Biochemist: How does a binder grip a surface where acidic and basic side chains sit among aromatic rings and polar loops? That is the problem posed by this site on a bacterial DUF1579 domain-containing protein.

The target sequence is: MPQFSATRDANTPNDGRADFDPLFGRWNVHHRRLQKRLEGDTNWDEFSGVSEMRPLMDGLGNVDDNLLELPSGTYRAVTLRTFDPATKLWSIWWIDGRNPSVIDVPVRGAFKDGVGIFASEDTFNGRPIIVHYIWSEITANTARWQQAFSPDDGKTWEFNWDMRFTRAD

The starting nanobody is: EVQLVESGGGLVQPGGSLTLSCAASGFTVSTWNMAWYRQAPGKKRELVAGIDPKGRLYYMDSVKGRFTISRDNAKNSVYLQMNSLRAEDTAVYYCATFNRHAPDDDNVWGQGTLVTVSS

Computed backbone of the complex, before any changes:
């Protein structure tokens, strides 16, 4: 399989635009996803998936294409990511292939010290929440992604989706 | 108590029109992500149309130009205007909340209203 890479050279700014580069390629993913959010649930679904991440826009963005193998039904989803050189922030959209015409409010953020935290404000059944996407534990052959909700303006957090990546190729 | 009650379903011929209504109680629809879903027999439930607190609209591709979602904040209600109905639109239609980053099981659901498109 061809290796995925973005065009980088000595003149490429060191401003965070390359921070997703270690994630390019093909991955097997182990998912844990909480069955009910913000209700104190302790029951998790576990399932497998695959992900393939490729650079776009000469490295100012990337996309992944995901297969999620839930027991209730397999589906695909896309993540689109873009880097804004003016703010040095990434914007990230999760696009569910079961509703692909819905492209909405992104999470935004950056990496610091190998950990990427990307946030948005939203509602969950009328409750204001903060959403975090968190990338961590990134090596050449592994990575971790988590989602968390805060219903109280960041004072407490429910981690409700965990993805553990192992490189497939 | 949070409740959603749908009405307006019925039997209609192909090419006809129906308006579905969803009356909400226990919360204010203007501050929630609201949607219409449908489920045909033997099929998975699918999102038909949505409206968020900022008034941004969503439609599945097969209903664009035929269906219109709207909200009346004074009546605390959400509507689905369905025009140019086709046999494949036959389903139980549900008013619901929708939640980004979460599965449909977390939504608040109405009881549903049956729409049958048949000659």
């Amino acid at each position: 399989m061809p290796q995925f890479s973005a065009t980088r050279d000595a003149n490429t700014p060191n401003d965070g635009r390359a921070d997703f580069d270690p994630l390019f390629g093909r991955w097997n993913v182990h998912h844990r996803r909480l069955q009910k959010r913000l209700e104190g649930d302790t029951n998790w679904d576990e399932f497998s998936g695959v992900s393939e991440m490729r650079p776009l826009m000469d490295g100012l963005g990337n996309v992944d294409d995901n297969l999620l193998e839930l027991p209730s039904g397999t589906y695909r989803a896309v993540t689109l990511r873009t880097f804004d050189p003016a703010t040095k922030l990434w914007s990230i959209w999760w696009i569910d292939g079961r509703n692909p015409s819905v492209i909405d409010v992104p999470v935004r953020g950056a990496f610091k010290d190998g950990v990427g935290i990307f946030a948005s404000e939203d509602t969950f059944n009328g409750r204001p929440i903060i959403v975090h996407y968190i990338w961590s534990e990134i090596t050449a052959n592994t990575a971790r992604w988590q989602q968390a909700f805060s219903p109280d303006d960041g004072k407490t957090w429910e981690f409700n989706w965990d993805m553990r990546f192992t490189r497939a190729d | 108590e949070v409740q959603l009650v749908e009405s307006g379903g019925g039997l209609v011929q192909p090419g006809g029109s129906l308006t579905l209504s969803c009356a909400a109680s226990g919360f204010t629809v203007s501050t929630w992500n609201m949607a219409w879903y449908r489920q045909a027999p033997g099929k998975k439930r699918e999102l038909v149309a949505g409206i968020d607190p900022k008034g941004r609209l969503y439609y599945m591709d097969s209903v664009k130009g035929r269906f219109t979602i709207s909200r009346d904040n004074a009546k605390n209600s959400v509507y689905l205007q369905m025009n140019s109905l086709r046999a494949e639109d036959t389903a139980v239609y549900y008013c619901a909340t929708f939640n980004r980053h979460a599965p449909d099981d977390d939504n608040v659901w109405g009881q549903g209203t049956l729409v049958t498109v048949s000659s």

Structural biologist: Every structure and every shift in binding here is a prediction, not a measurement. Residues are numbered sequentially along each chain, not by an antibody scheme, and all changes are in the binder.

Biochemist: Where does Arg100Ala stand against the starting design?

Structural biologist: Far behind in predicted binding. Arg100, in the binder's CDR3 loop, forms salt bridges with target Asp104 and Asp122. Alanine offers those carboxylates no partner, which may explain why no reliable binding mode emerges.

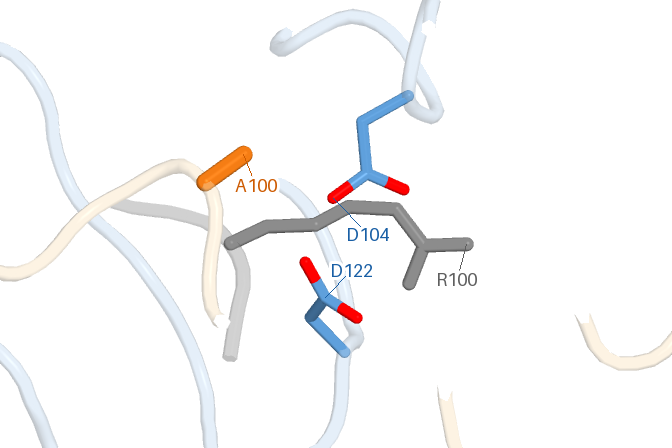
Arg100Ala, with the old side chain gray, the new one orange, and target Asp104 and Asp122 blue. The close-ups each come from a single predicted structure, whose polar contacts are dashed; a bond that most other predictions lack is treated as absent in the text.

Biochemist: How does binding shift with Arg100Leu?

Structural biologist: It is predicted to fall sharply, again without a trustworthy complex. Leucine supplies bulk but no polar group, so size alone seems unable to satisfy the target's two aspartates.

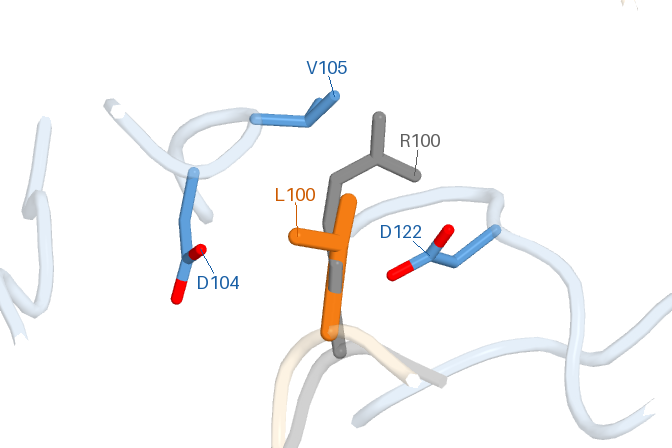
Arg100Leu beside target Asp104, Val105 and Asp122.

Biochemist: What does Ala102Gln do to affinity?

Structural biologist: Predicted affinity holds steady, so alanine stays. Glutamine keeps this CDR3 position against target Phe124 and adds a hydrogen bond to target Arg37. Losses elsewhere, including binder Pro103's contact with that arginine, may cancel the gain.

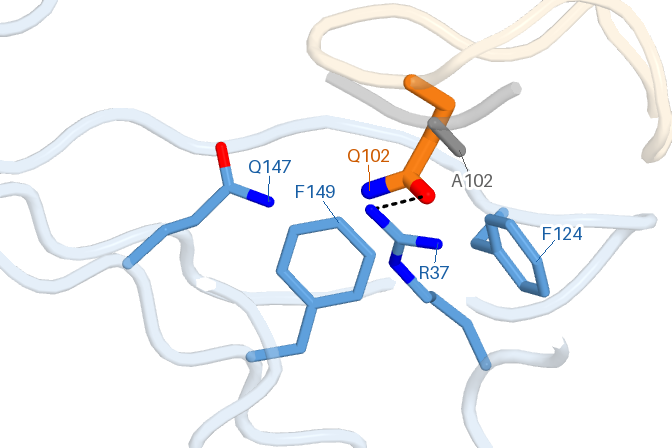
Ala102Gln among target Arg37, Phe124, Gln147 and Phe149.

Biochemist: Is Asp52Glu/Arg100Asn a weaker or stronger partner?

Structural biologist: Stronger, by prediction, and it becomes the best design so far. Asn100 trades the salt bridges for a hydrogen bond to target Asp122, suggesting that a polar side chain can serve without a charge. Neither acid at position 52 in CDR2 makes lasting contact. Binder Trp32 and Arg56 gain hydrogen bonds to the target backbone at Asn125 and Ile103 respectively, though binder Asp105 now lies near the like charge of target Asp45. Neither change can be credited alone.

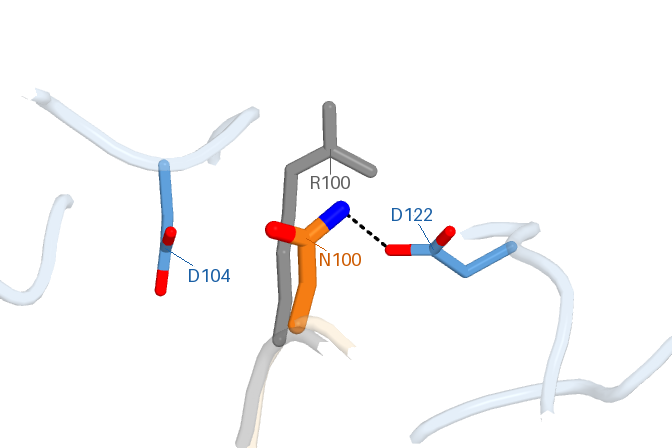
Arg100Asn beside target Asp104 and Asp122.

Biochemist: Where does Pro53Val stand against that design?

Structural biologist: Ahead in predicted binding, so it is carried forward. Both proline and valine only graze target Thr123 from CDR2, and binder Trp32 loses its new hydrogen bond. The contacts don't explain the gain.

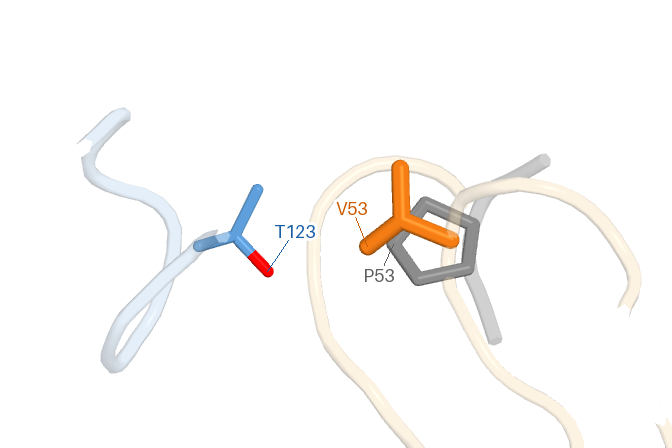
Pro53Val beside target Thr123.

Biochemist: Does binding shift with Arg56Met/Asp105Thr?

Structural biologist: No real shift is predicted, and neither is kept. Thr105 removes the like-charge pairing and hydrogen-bonds with target Gln35 and Lys36, while Met56 gives up arginine's bond to the target Ile103 backbone. The effects may offset each other.

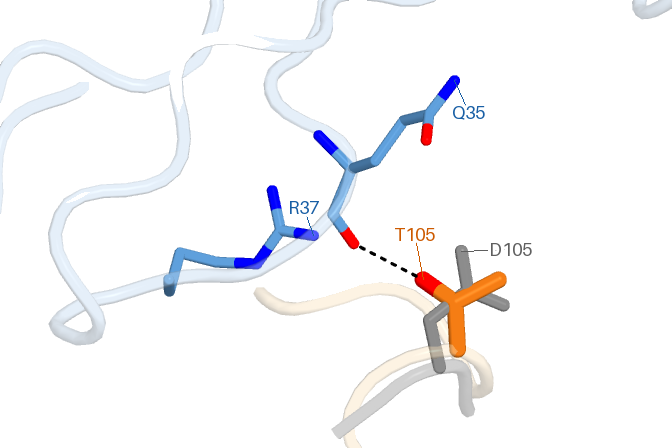
Asp105Thr beside target Gln35 and Arg37.

Biochemist: What does Tyr58Phe/Asn99Asp do to affinity?

Structural biologist: It greatly lowers predicted affinity, leaving no dependable structure. Beforehand, binder Tyr58 rests on target Val102, while binder Asn99 lies against target Phe124 and hydrogen-bonds to both backbone and side chain of target Asn125. This step cannot separate the lost hydroxyl from the added charge.

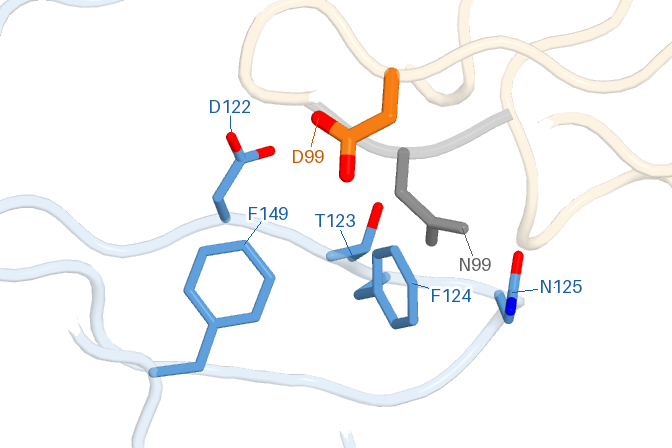
Asn99Asp with target Asp122, Phe124 and Asn125.

Biochemist: Is Asn99Asp alone a weaker or stronger partner?

Structural biologist: Much weaker, the prediction says, with no convincing placement, so this change suffices for a large loss. Aspartate has nearly asparagine's shape but lacks its donor group, which probably breaks the pairing with target Asn125 and leaves a charge against target Phe124.

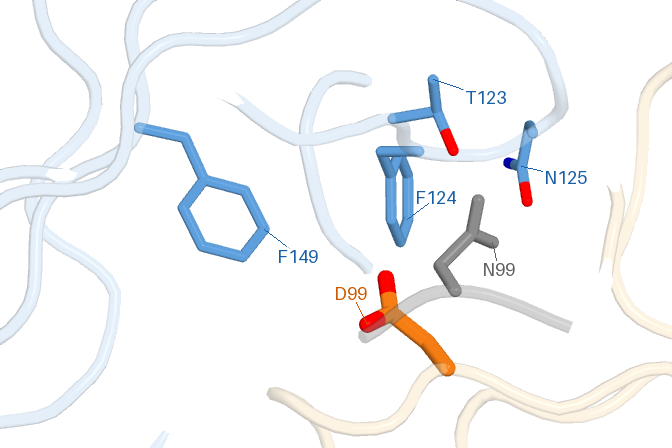
Asn99Asp with target Thr123, Phe124, Asn125 and Phe149.

Biochemist: Where does Pro103His/Asp105Met stand?

Structural biologist: Far behind the best design so far in computed binding. Binder Pro103 sits against target Arg33 and Arg37 and probably stiffens CDR3. Losing that may outweigh removing Asp105's charge, but the new contacts are uncertain and either change could be responsible.

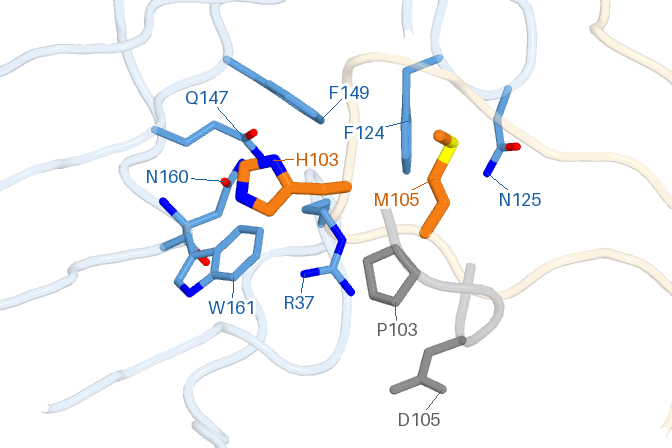
Pro103His/Asp105Met laid onto the earlier design's pose, with target Arg37, Phe124, Asn125 and Trp161.

Biochemist: How does binding shift with Asn99Tyr?

Structural biologist: Steeply downward in the prediction, with no settled fit. A large aromatic ring probably cannot reproduce the compact amide's hydrogen bonds to target Asn125.

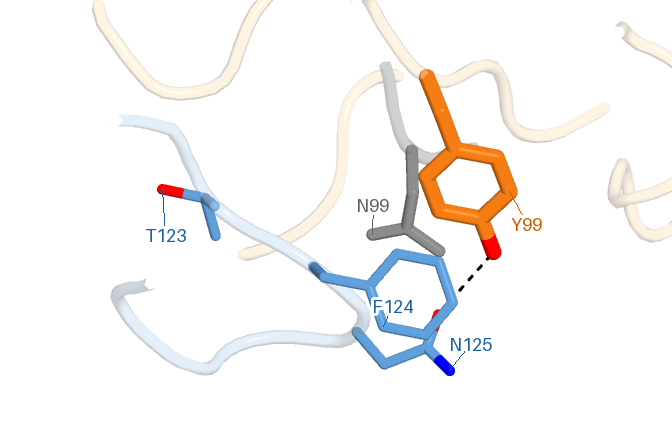
Asn99Tyr beside target Thr123, Phe124 and Asn125.

Biochemist: What does Tyr59Arg/Asp105Glu do to affinity?

Structural biologist: Nothing meaningful is predicted, so both are set aside. Arg59 loses tyrosine's faint contact with target Ser101. Glu105 stays acidic but avoids the pairing with target Asp45, and its backbone bonds to target Lys36. That local relief apparently isn't enough in this combination.

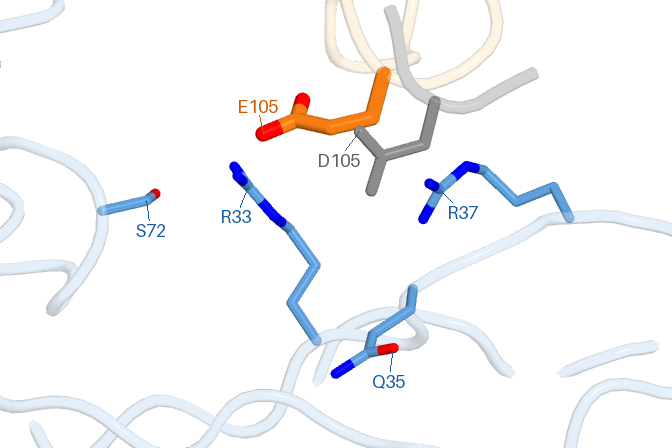
Asp105Glu with target Arg33, Gln35, Arg37 and Ser72.

Biochemist: Is Thr31Tyr/Asn99Asp a weaker or stronger partner?

Structural biologist: Far weaker, as modelled, and its placement is unresolved. Binder Thr31, in CDR1, only brushes target Gly126. Since Asn99Asp fares so poorly alone, this says little about the tyrosine.

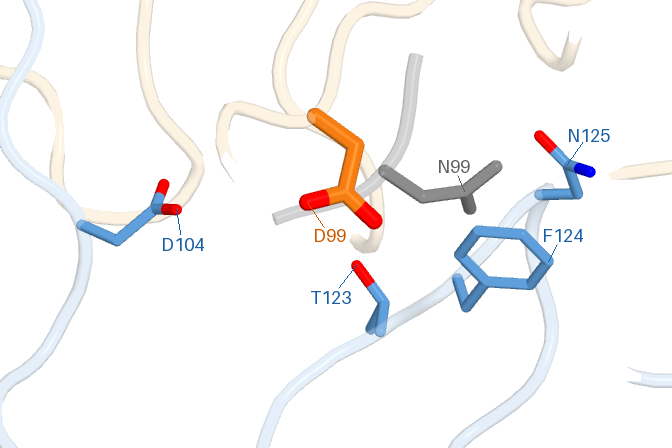
Asn99Asp with target Asp104, Thr123, Phe124 and Asn125.

Biochemist: Where does Thr31Arg/Trp32Tyr stand?

Structural biologist: Behind in predicted binding. Tyr32 lies against target Asn125 and Gly126 as tryptophan does, and both new residues add hydrogen bonds to that loop's backbone. These contacts don't account for the decline, a reminder that extra hydrogen bonds guarantee nothing.

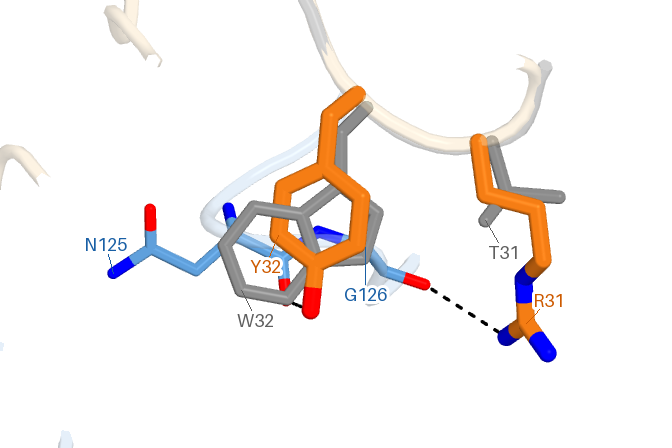
Thr31Arg/Trp32Tyr beside target Asn125 and Gly126.

Biochemist: How does binding shift with Ala102Ile/Asp106Gly?

Structural biologist: Downward, by prediction. Where alanine makes only light contact, Ile102 presses against target Arg33, Arg37 and Trp161. But Gly106 gives up aspartate's salt bridge and hydrogen bond with target Arg37, plus its contact with target Phe124. That loss, perhaps with a floppier loop, may outweigh the new packing.

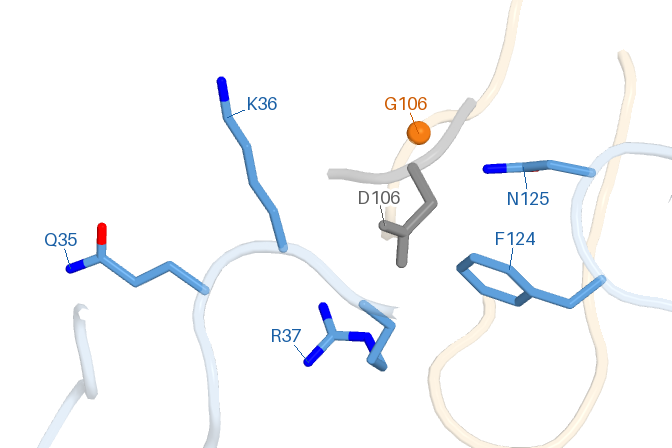
Asp106Gly with target Lys36, Arg37, Phe124 and Asn125.

Biochemist: What does Trp32Ala/Asp105Ser do to affinity?

Structural biologist: It raises predicted affinity, and both changes are kept. Ala32 only skims the target loop that tryptophan covers, but binder Thr31 now hydrogen-bonds to the target Gly126 backbone, and binder Thr97 to target Asn125. Ser105 removes the charge near target Asp45 and bonds through its backbone to target Lys36. Closer seating and less repulsion could both contribute.

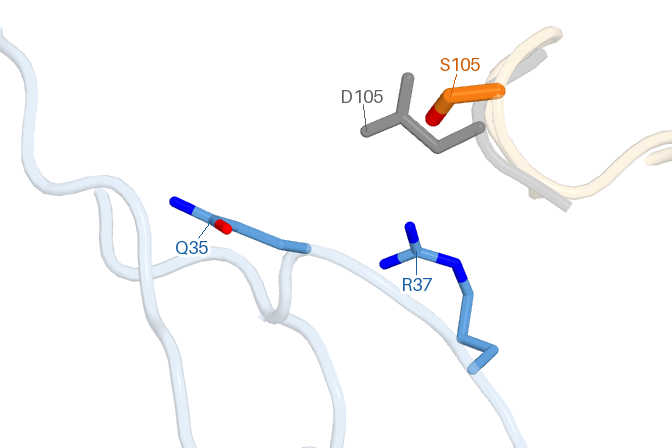
Asp105Ser beside target Gln35 and Arg37.

Biochemist: Is Tyr58Asn/Tyr59Met a weaker or stronger partner than that?

Structural biologist: Neither, in the prediction, so the tyrosines stay. Asn58 loses the ring's contact with target Val102, and position 59 has no stable contact either way. This part of CDR2 seems tolerant.

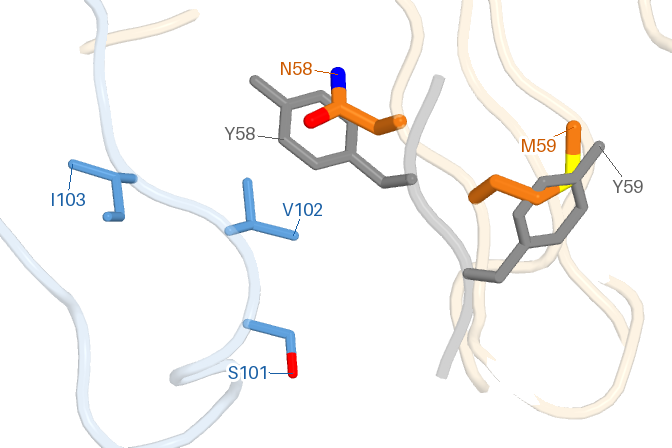
Tyr58Asn/Tyr59Met beside target Ser101, Val102 and Ile103.

Biochemist: Where does Phe98Tyr stand?

Structural biologist: Level in predicted binding, and it isn't adopted. Binder Phe98 hardly reaches target Val102, and the added hydroxyl finds no steady partner on the target.

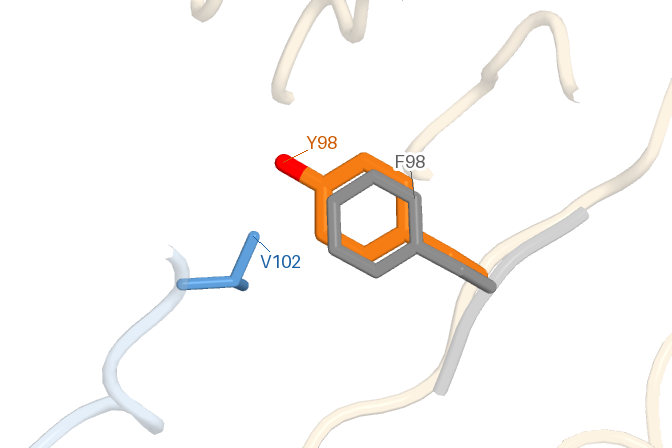
Phe98Tyr beside target Val102.

Biochemist: How does binding shift with Asn99Ser/Asn100Ala?

Structural biologist: A large drop is predicted. Ser99 loses the hydrogen bonds to target Asn125 and the contact with target Phe124. Ala100 still touches target Asp104 but no longer bonds to target Asp122, and binder Glu52 ends up near the former's like charge. Both lost amides plausibly matter, given the earlier steps.

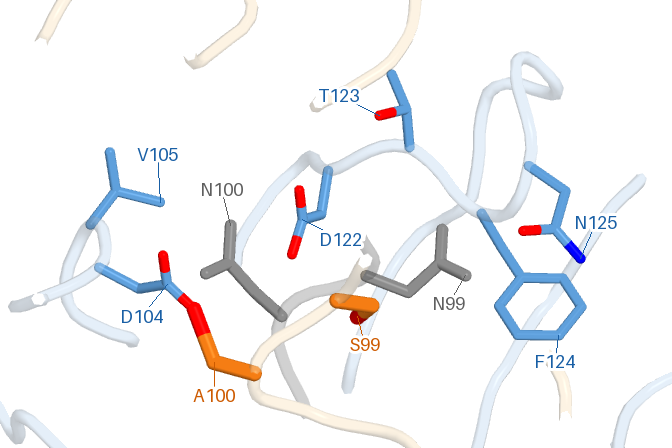
Asn99Ser/Asn100Ala with target Asp104, Asp122, Phe124 and Asn125.

Biochemist: Which design is best overall?

Structural biologist: The one carrying Trp32Ala/Asp52Glu/Pro53Val/Arg100Asn/Asp105Ser. It is predicted to bind far better than the start, with a confidently modelled interface.

Its sequence is: EVQLVESGGGLVQPGGSLTLSCAASGFTVSTANMAWYRQAPGKKRELVAGIEVKGRLYYMDSVKGRFTISRDNAKNSVYLQMNSLRAEDTAVYYCATFNNHAPDSDNVWGQGTLVTVSS

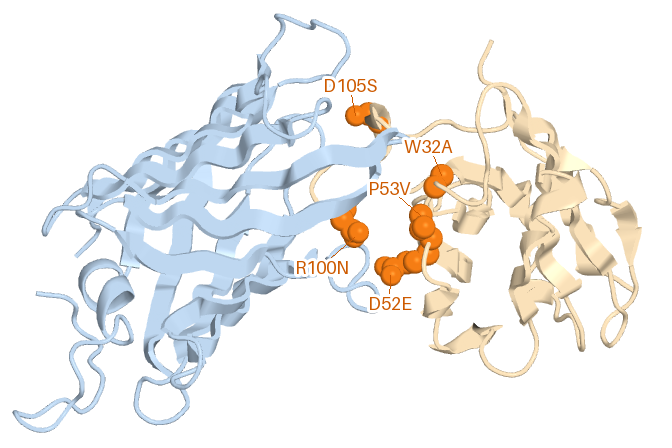
The whole final complex, with the target pale blue, the binder pale orange and side chains that differ from the start as orange spheres.

Biochemist: So what does this target want from a binder?

Structural biologist: The predictions favor an interface carried by CDR3. Binder Asn99 supplies a neutral amide for target Asn125, and position 100 a hydrogen-bond donor for target Asp122. Binder His101, never varied, nestles against target Val131, Tyr133 and Phe149. Binder Pro103 and the acidic Asp106 engage target Arg37 and look worth keeping, though the evidence comes from paired changes. Small, neutral side chains at binder positions 32 and 105 are favored together, as is valine at 53 for unclear reasons, while 58 and 59 appear forgiving.

They argue against aspartate or tyrosine at binder position 99, alanine or leucine at 100, and trading the salt bridge at 106 for hydrophobic bulk nearby.